Interviewer: The target is the flagellar FliJ protein from Burkholderiales.

Target sequence: MSELRSLHTLLELEERRRDQALAHLRQVQSRLQQAQAQAEQLDQYRGDYQQRWSAQFSTAGTDMATLQCYQSFGDRLEQAVTQQEHIRNLAQTQFDRARQALLAQETRVAAVSKLIARRQAQARLAEDRREQKRNDEAAGRTAGLGSWNHPSGALA

Starting minibinder: SLSKEERRDEAIKAMFAFAMKLERGEASEEVEEELEEKLRELGFDEEERKRWIRTFKIIFGPKQ

Predicted complex (target, then binder):
């Protein structure tokens, strides 16, 4: 297999790897967007929950069953907010890693493309030199044919 | 017909009301289905409903 054919096979491989990295980046981007939206909703819900029940208990008499439910739901809500922030941070890390992997793979594709272009230019220059040498040698044989007429005199 | 703020307020009210059903012993799957139908009636799209249901499960569902 010629060097240029092997390099084109490598380019196809690196391009497939870049396409896979891009697909993965889109997948983890979607996951990050979902985690961000969920974290925002939990945080906003926490604020609304605190405001709604703060106003309720400032005007109402004491009902221990209702107060216990409010406190229990509030505790679970605080735990959920904290856990969702952790999930968002992990999704952010996965997104950052996928982004860096795509950039590295794009660099590899570019490097192989440049190497192919260099090899193609080198091959064309070498072919041009061989073609010039062949033309020079053919012209020398034509001049030598005229020399045949002079030194040998066989045509005479 | 409900504004975005009005829909959110109604969703918050529904979340608490359905959480009280769980505290009274109603099955979580039935409560979640009823909440999803309520969210649909309020005009939330599929992605919004999924987020509200996930929020409900995270806060009020079985311990994670």
């Amino acid at each position: 297999m010629s060097e240029l054919r092997s390099l084109h096979t490598l380019l196809e491989l690196e391009e497939r790897r870049r396409d896979q990295a891009l697909a993965h980046l889109r997948q983890v981007q979607s996951r990050l967007q979902q985690a961000q939206a969920q974290a925002e909703q939990l945080d906003q819900y926490r604020g609304d929950y605190q405001q709604r029940w703060s106003a309720q208990f400032s005007t109402a008499g004491t009902d221990m069953a209702t107060l216990q439910c409010y406190q229990s739901f509030g505790d679970r809500l605080e735990q959920a907010v904290t856990q969702q922030e952790h999930i968002r941070n992990l999704a952010q890390t996965q997104f950052d890693r996928a982004r860096q992997a795509l950039l590295a793979q794009e660099t590899r594709v570019a490097a192989v493309s440049k190497l192919i272009a260099r090899r193609q230019a080198q091959a064309r220059l070498a072919e041009d030199r061989r073609e010039q040498k062949r033309n020079d040698e053919a012209a020398g044989r034509t001049a030598g044919l005229g020399s045949w007429n002079h030194p040998s005199g066989a045509l005479a | 017909s409900l504004s975005k703020e009005e829909r959110r307020d109604e969703a918050i009210k529904a979340m608490f009301a359905f959480a009280m059903k769980l505290e009274r012993g109603e099955a979580s799957e039935e409560v979640e289905e009823e909440l999803e139908e309520k969210l649909r009636e309020l005009g939330f799209d599929e992605e919004e409903r999924k987020r509200w249901i996930r929020t409900f499960k995270i806060i009020f569902g079985p311990k994670q």

Every structure and outcome discussed here is computed rather than measured.

Round one changes the binder's phenylalanine 16 to methionine and arginine 54 to methionine. What happens?

Designer: It comes out far behind the start in the prediction. Phe16, in binder helix 1, originally lies against target Trp53 and Phe73, while Arg54, in helix 3, meets target Gln38. The variant has no reliable placement, so I can't trace the loss to either change.

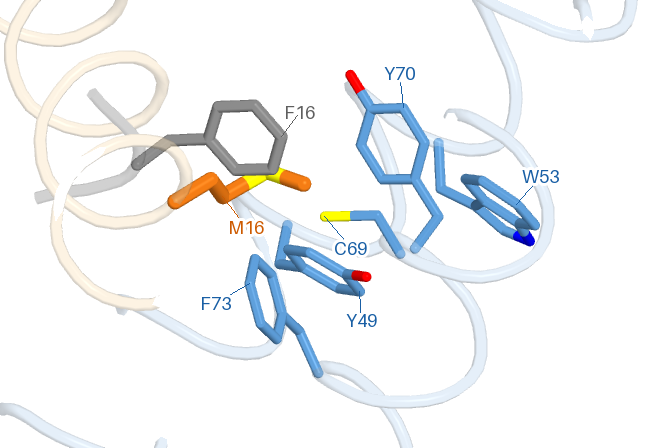
Phenylalanine 16 to methionine, with the old side chain gray, the new one orange, and target residues including Trp53 and Phe73 blue. Dashes in these pictures mark polar contacts in a single prediction; the description keeps to bonds found in a majority of the models.

Interviewer: And arginine 54 to methionine with lysine 63 to glycine?

Designer: That is expected to hurt. Binder Lys63 sits in a loop without a lasting target contact, so only Arg54's contact with target Gln38 is directly at stake. The new binding position is uncertain, leaving the cause open.

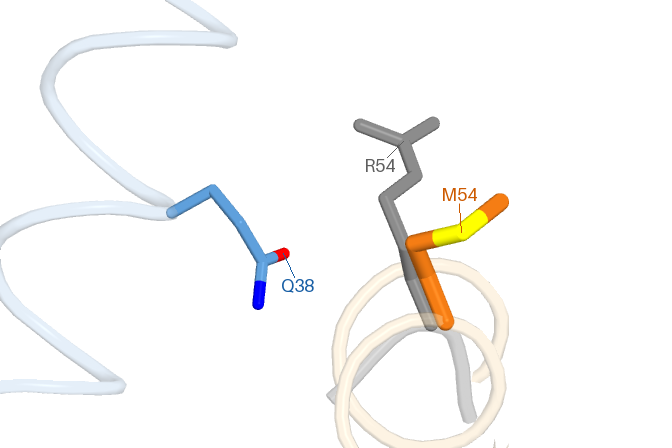
Arginine 54 to methionine, beside target Gln38.

Interviewer: What about isoleucine 58 to phenylalanine and isoleucine 59 to tryptophan?

Designer: The modelled interaction gets much weaker. Both helix 3 isoleucines touch target Leu42, with Ile58 also reaching target Gln38 and Ala80, and Ile59 target Tyr45 and Leu77. Bulky rings may not fit there, though the variant gives no dependable structure to check.

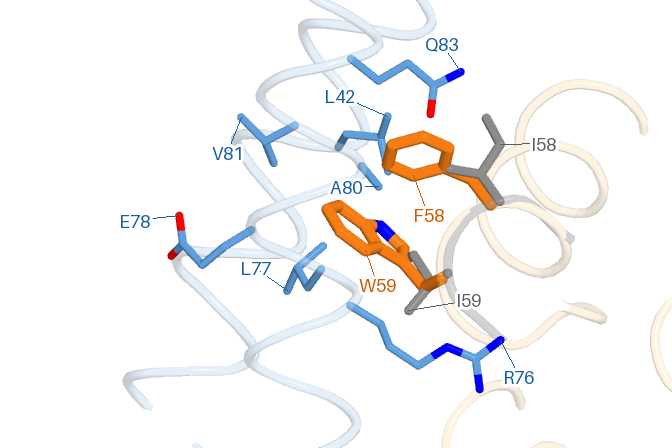
Isoleucine 58 to phenylalanine and isoleucine 59 to tryptophan, overlaid on the earlier pose near target Leu42, Leu77 and Ala80.

Interviewer: Round four takes arginine 8 to lysine and arginine 51 to threonine.

Designer: It falls behind in the prediction, so the start remains the incumbent. In helix 1, Lys8 keeps the salt bridge to target Asp48. In helix 3, Thr51 rests on target Gln41, which arginine only grazed. The cost may lie elsewhere, as binder Thr55 loses its hydrogen bond to target Gln38 and binder Glu23 leaves target Phe73.

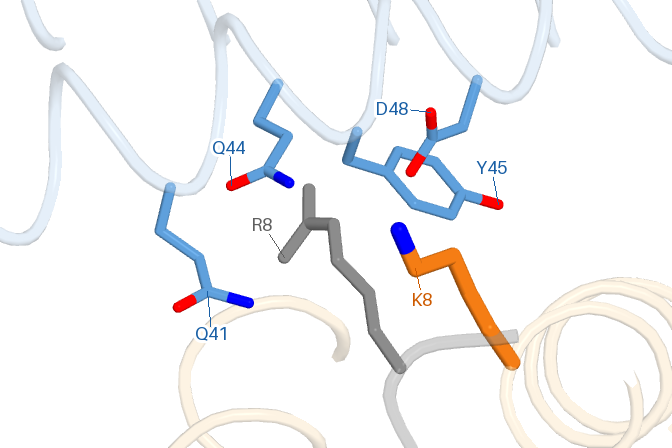
Arginine 8 to lysine, near target Tyr45 and Asp48.

Interviewer: How do isoleucine 12 to threonine and isoleucine 58 to leucine fare?

Designer: They are expected to help, and this becomes the incumbent. Thr12, in helix 1, stays against target Tyr45 but lets go of Asp48. Leu58 trades isoleucine's packing for a backbone hydrogen bond to target Arg76. The altered shapes may let the helices settle better, but neither change can be credited alone.

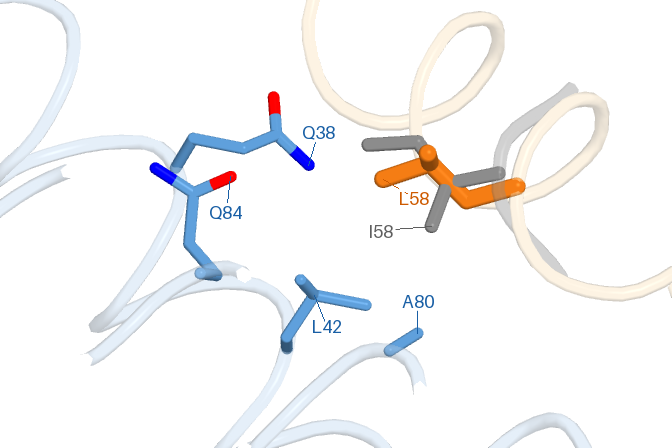
Isoleucine 58 to leucine, near target Gln38, Leu42 and Ala80.

Interviewer: On that design, what do lysine 13 to tryptophan and lysine 57 to methionine do?

Designer: They weaken the modelled interaction. Trp13, in helix 1, leans on target Arg52 as lysine did, and Met57, in helix 3, loses lysine's faint touch on target Arg76. My inference is that both add greasy surface without finding a new partner for it.

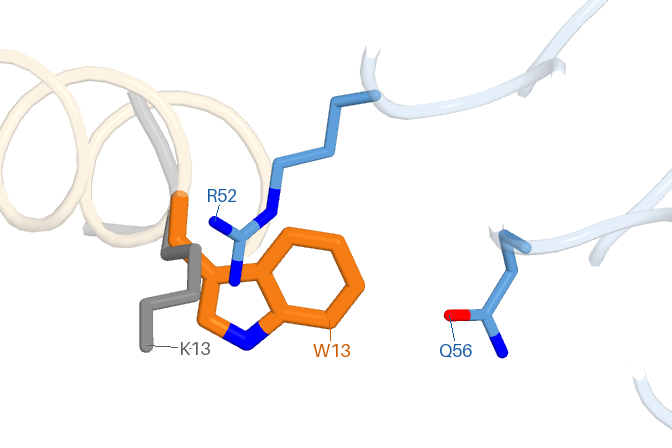
Lysine 13 to tryptophan, beside target Arg52 and Gln56.

Interviewer: Round seven has methionine 15 to valine and arginine 51 to alanine.

Designer: The prediction puts it far behind. Val15, in helix 1, still meets target Tyr45, but Ala51 hardly reaches target Gln41, whereas the incumbent's arginine lies against it and Ala37. Binder Thr12 also leaves target Tyr45, and binder Lys13 comes close to the similarly positive target Arg52. The shorter side chains probably loosen the fit.

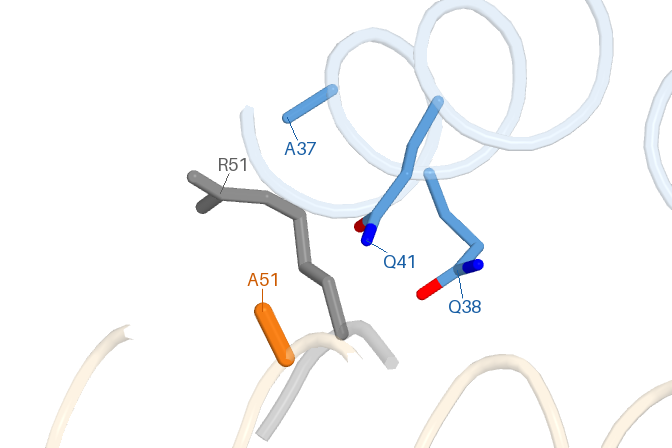
Arginine 51 to alanine, near target Ala37, Gln38 and Gln41.

Interviewer: And arginine 8 to phenylalanine with arginine 51 to lysine?

Designer: The modelled interaction gets stronger, and both changes carry forward. Position 8 gives up its salt bridge to target Asp48, and the new ring nestles among target Tyr45, Asp48, Tyr49 and Arg52. Lys51 replaces packing with a backbone hydrogen bond to target Gln41. The binder shifts, and its Thr12 now hydrogen bonds to target Tyr45. Burying a ring beside the tyrosines plausibly outweighs the lost charge pair, though Lys51 may contribute.

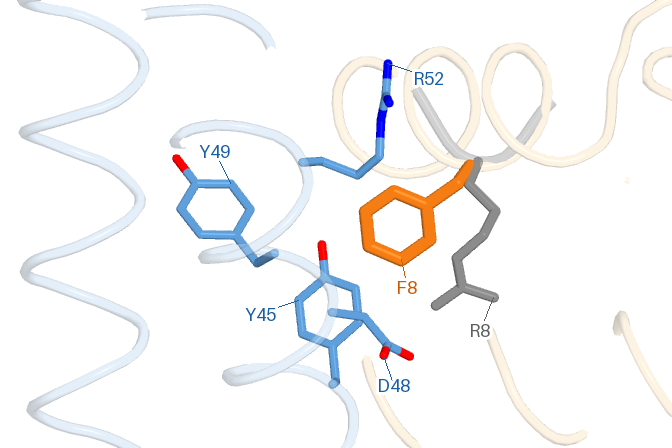
Arginine 8 to phenylalanine, with the old binder overlaid on the new pose, near target Tyr45, Asp48, Tyr49 and Arg52.

Interviewer: What follows from isoleucine 59 to leucine and phenylalanine 60 to glycine?

Designer: That pair is expected to hurt. Leu59 keeps target Leu42 and Leu77 and picks up Phe73, but loses Tyr45, Ala80 and the backbone hydrogen bond to Arg76. Gly60 has no ring to lay against target Phe73 and Arg76, and may also loosen helix 3. A new salt bridge from binder Glu23 to target Arg76 apparently can't compensate.

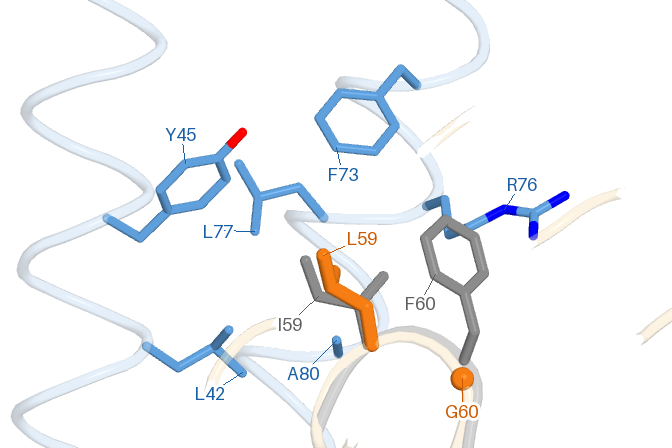
Isoleucine 59 to leucine and phenylalanine 60 to glycine, near target Leu42, Phe73, Arg76 and Leu77.

Interviewer: Round ten brings phenylalanine 8 to valine and lysine 63 to glutamate.

Designer: It lands far behind in the prediction. Binder Lys63 now touches target Gln83 and sits near the positive Arg76, so glutamate might seem attractive, but valine is probably too small to cover Phe8's patch. With no trustworthy placement for the variant, neither idea can be confirmed.

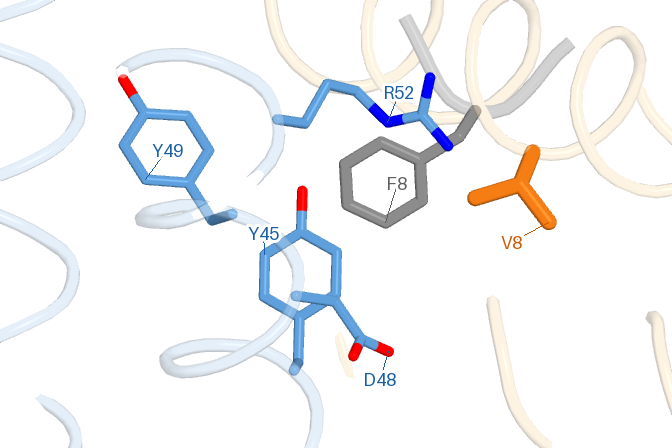
Phenylalanine 8 to valine, near target Tyr45, Tyr49 and Arg52.

Interviewer: What about threonine 12 to tryptophan and isoleucine 59 to glutamine?

Designer: They are expected to hurt badly. The small Thr12 fits among target Tyr45, Tyr49 and Phe73, where tryptophan could crowd. Glutamine puts a polar amide where Ile59 meets target Leu42 and Leu77. Both explanations are inferred from the incumbent, since the variant's position is unresolved.

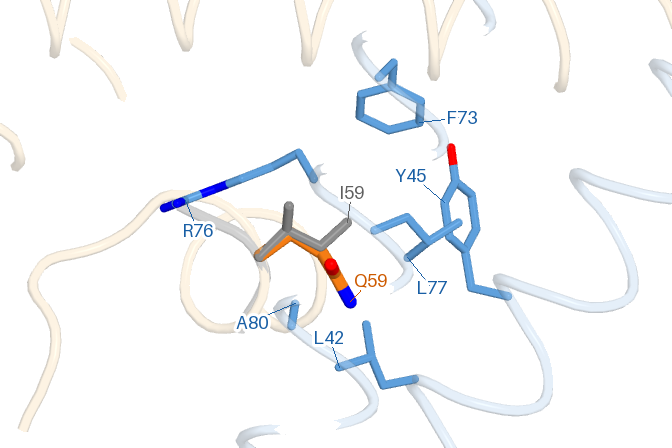
Isoleucine 59 to glutamine, overlaid on the earlier pose near target Leu42, Tyr45 and Leu77.

Interviewer: And phenylalanine 8 to tyrosine with phenylalanine 16 to tyrosine?

Designer: The modelled interaction becomes far weaker. Tyr8 keeps most of the old packing and hydrogen bonds to the backbone of target Tyr49, while Tyr16 keeps target Phe73 and adds Cys69. These contacts don't explain the drop, though stripping water from the added hydroxyls could be costly.

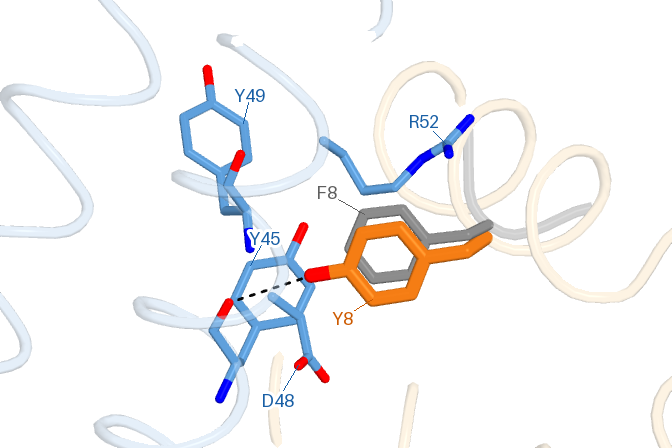
Phenylalanine 8 to tyrosine, near target Tyr45, Asp48 and Tyr49.

Interviewer: Round thirteen is phenylalanine 8 to lysine and lysine 51 to asparagine.

Designer: In the prediction, it comes out far behind. Of the ring's partners, Lys8 retains only target Arg52, which shares its charge. Asn51 loses the backbone hydrogen bond to target Gln41 and merely brushes it. Both helices seem to lose some grip.

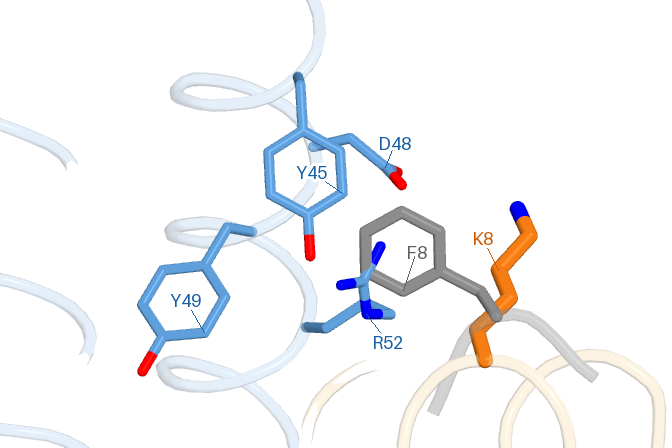
Phenylalanine 8 to lysine, near target Asp48 and Arg52.

Interviewer: What do phenylalanine 16 to methionine and arginine 54 to methionine do on the present incumbent?

Designer: They come out ahead in the prediction and are kept. Met16 holds on to target Phe73, and Met54 swaps a hydrogen bond to target Gln41 for packing along Gln38 and Gln41. The same pair fell far behind on the starting design. Since then the binder has shifted and its Phe16 has left target Trp53, so a flexible, nonpolar chain may now serve there.

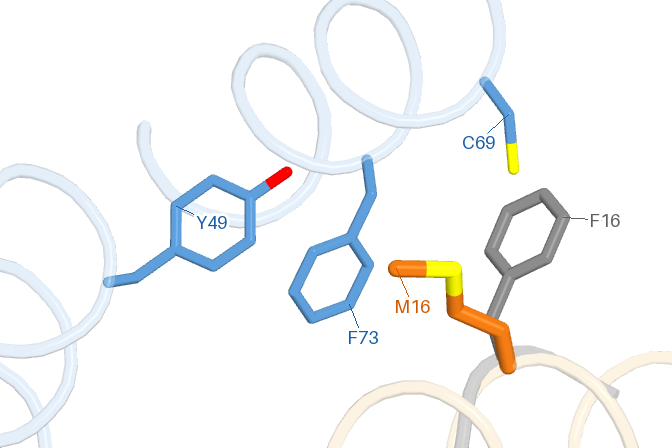
Phenylalanine 16 to methionine, near target Tyr49, Cys69 and Phe73.

Interviewer: How about methionine 54 to asparagine and phenylalanine 60 to tyrosine?

Designer: The prediction is about level, so the incumbent stays. Asn54 gives up target Gln38 but hydrogen bonds to Gln41, and Tyr60 lies against target Phe73 and Arg76 just as phenylalanine does. Both positions may tolerate some polarity, unless opposing effects cancel.

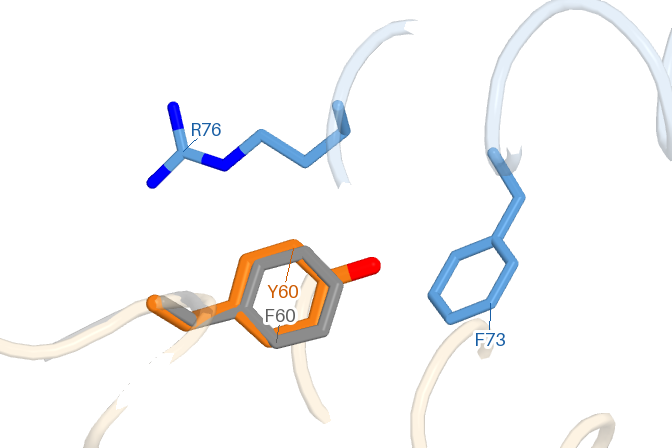
Phenylalanine 60 to tyrosine, beside target Phe73 and Arg76.

Interviewer: And aspartate 9 to glycine with methionine 16 to leucine?

Designer: Those changes are expected to hurt. Asp9, in helix 1, forms a salt bridge with target Arg52 and a hydrogen bond with Gln56, while glycine only skims target Tyr70. Leu16 keeps target Phe73 and adds Cys69, so losing aspartate is the likelier cause, though it isn't tested alone.

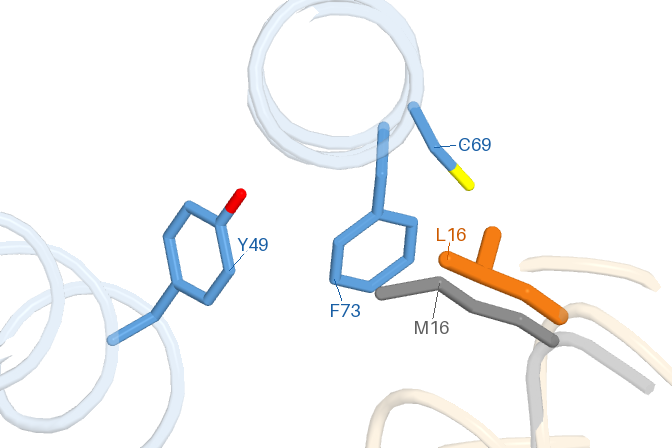
Methionine 16 to leucine, near target Cys69 and Phe73.

Interviewer: Which design is best overall?

Designer: The one from round fourteen, which is far ahead of the start in the prediction and has a confidently modelled interface. It carries Phe8, Thr12, Met16, Lys51, Met54 and Leu58.

Final sequence: SLSKEERFDEATKAMMAFAMKLERGEASEEVEEELEEKLRELGFDEEERKKWIMTFKLIFGPKQ

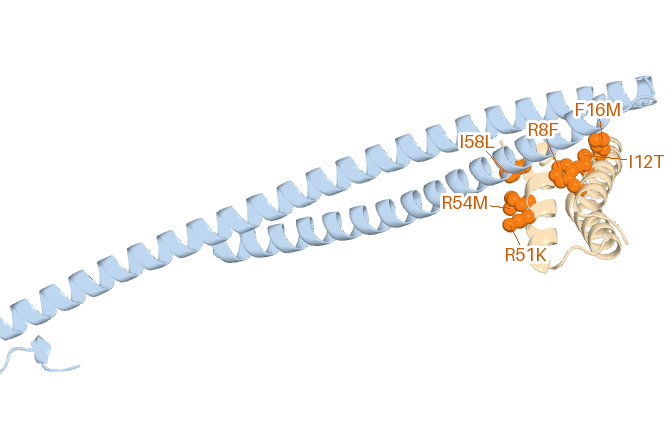
The whole final complex, with the target pale blue, the binder pale orange and side chains that differ from the start as orange spheres.

Interviewer: So what does this target want from a binder?

Designer: The predictions favor two helices covering the target's nonpolar Leu42, Tyr45, Tyr49, Phe73 and Leu77, with polar contacts around the edge. On binder helix 1, that means phenylalanine at 8, aspartate at 9 facing target Arg52, a small hydrogen-bonding residue at 12, and methionines at 15 and 16. On helix 3, they favor a long, basic side chain at 51, Trp52 and Thr55 against target Tyr45, medium aliphatic residues at 58 and 59, and an aromatic ring at 60. Position 54 appears to accept methionine or asparagine in this setting.

They disfavor designs with valine, lysine or tyrosine at 8, bulky rings at 12, 58 or 59, glutamine at 59, short side chains at 51, or glycine at 9 or 60. Each preference comes from paired changes, and the same pair can be expected to help or hurt depending on the rest of the binder.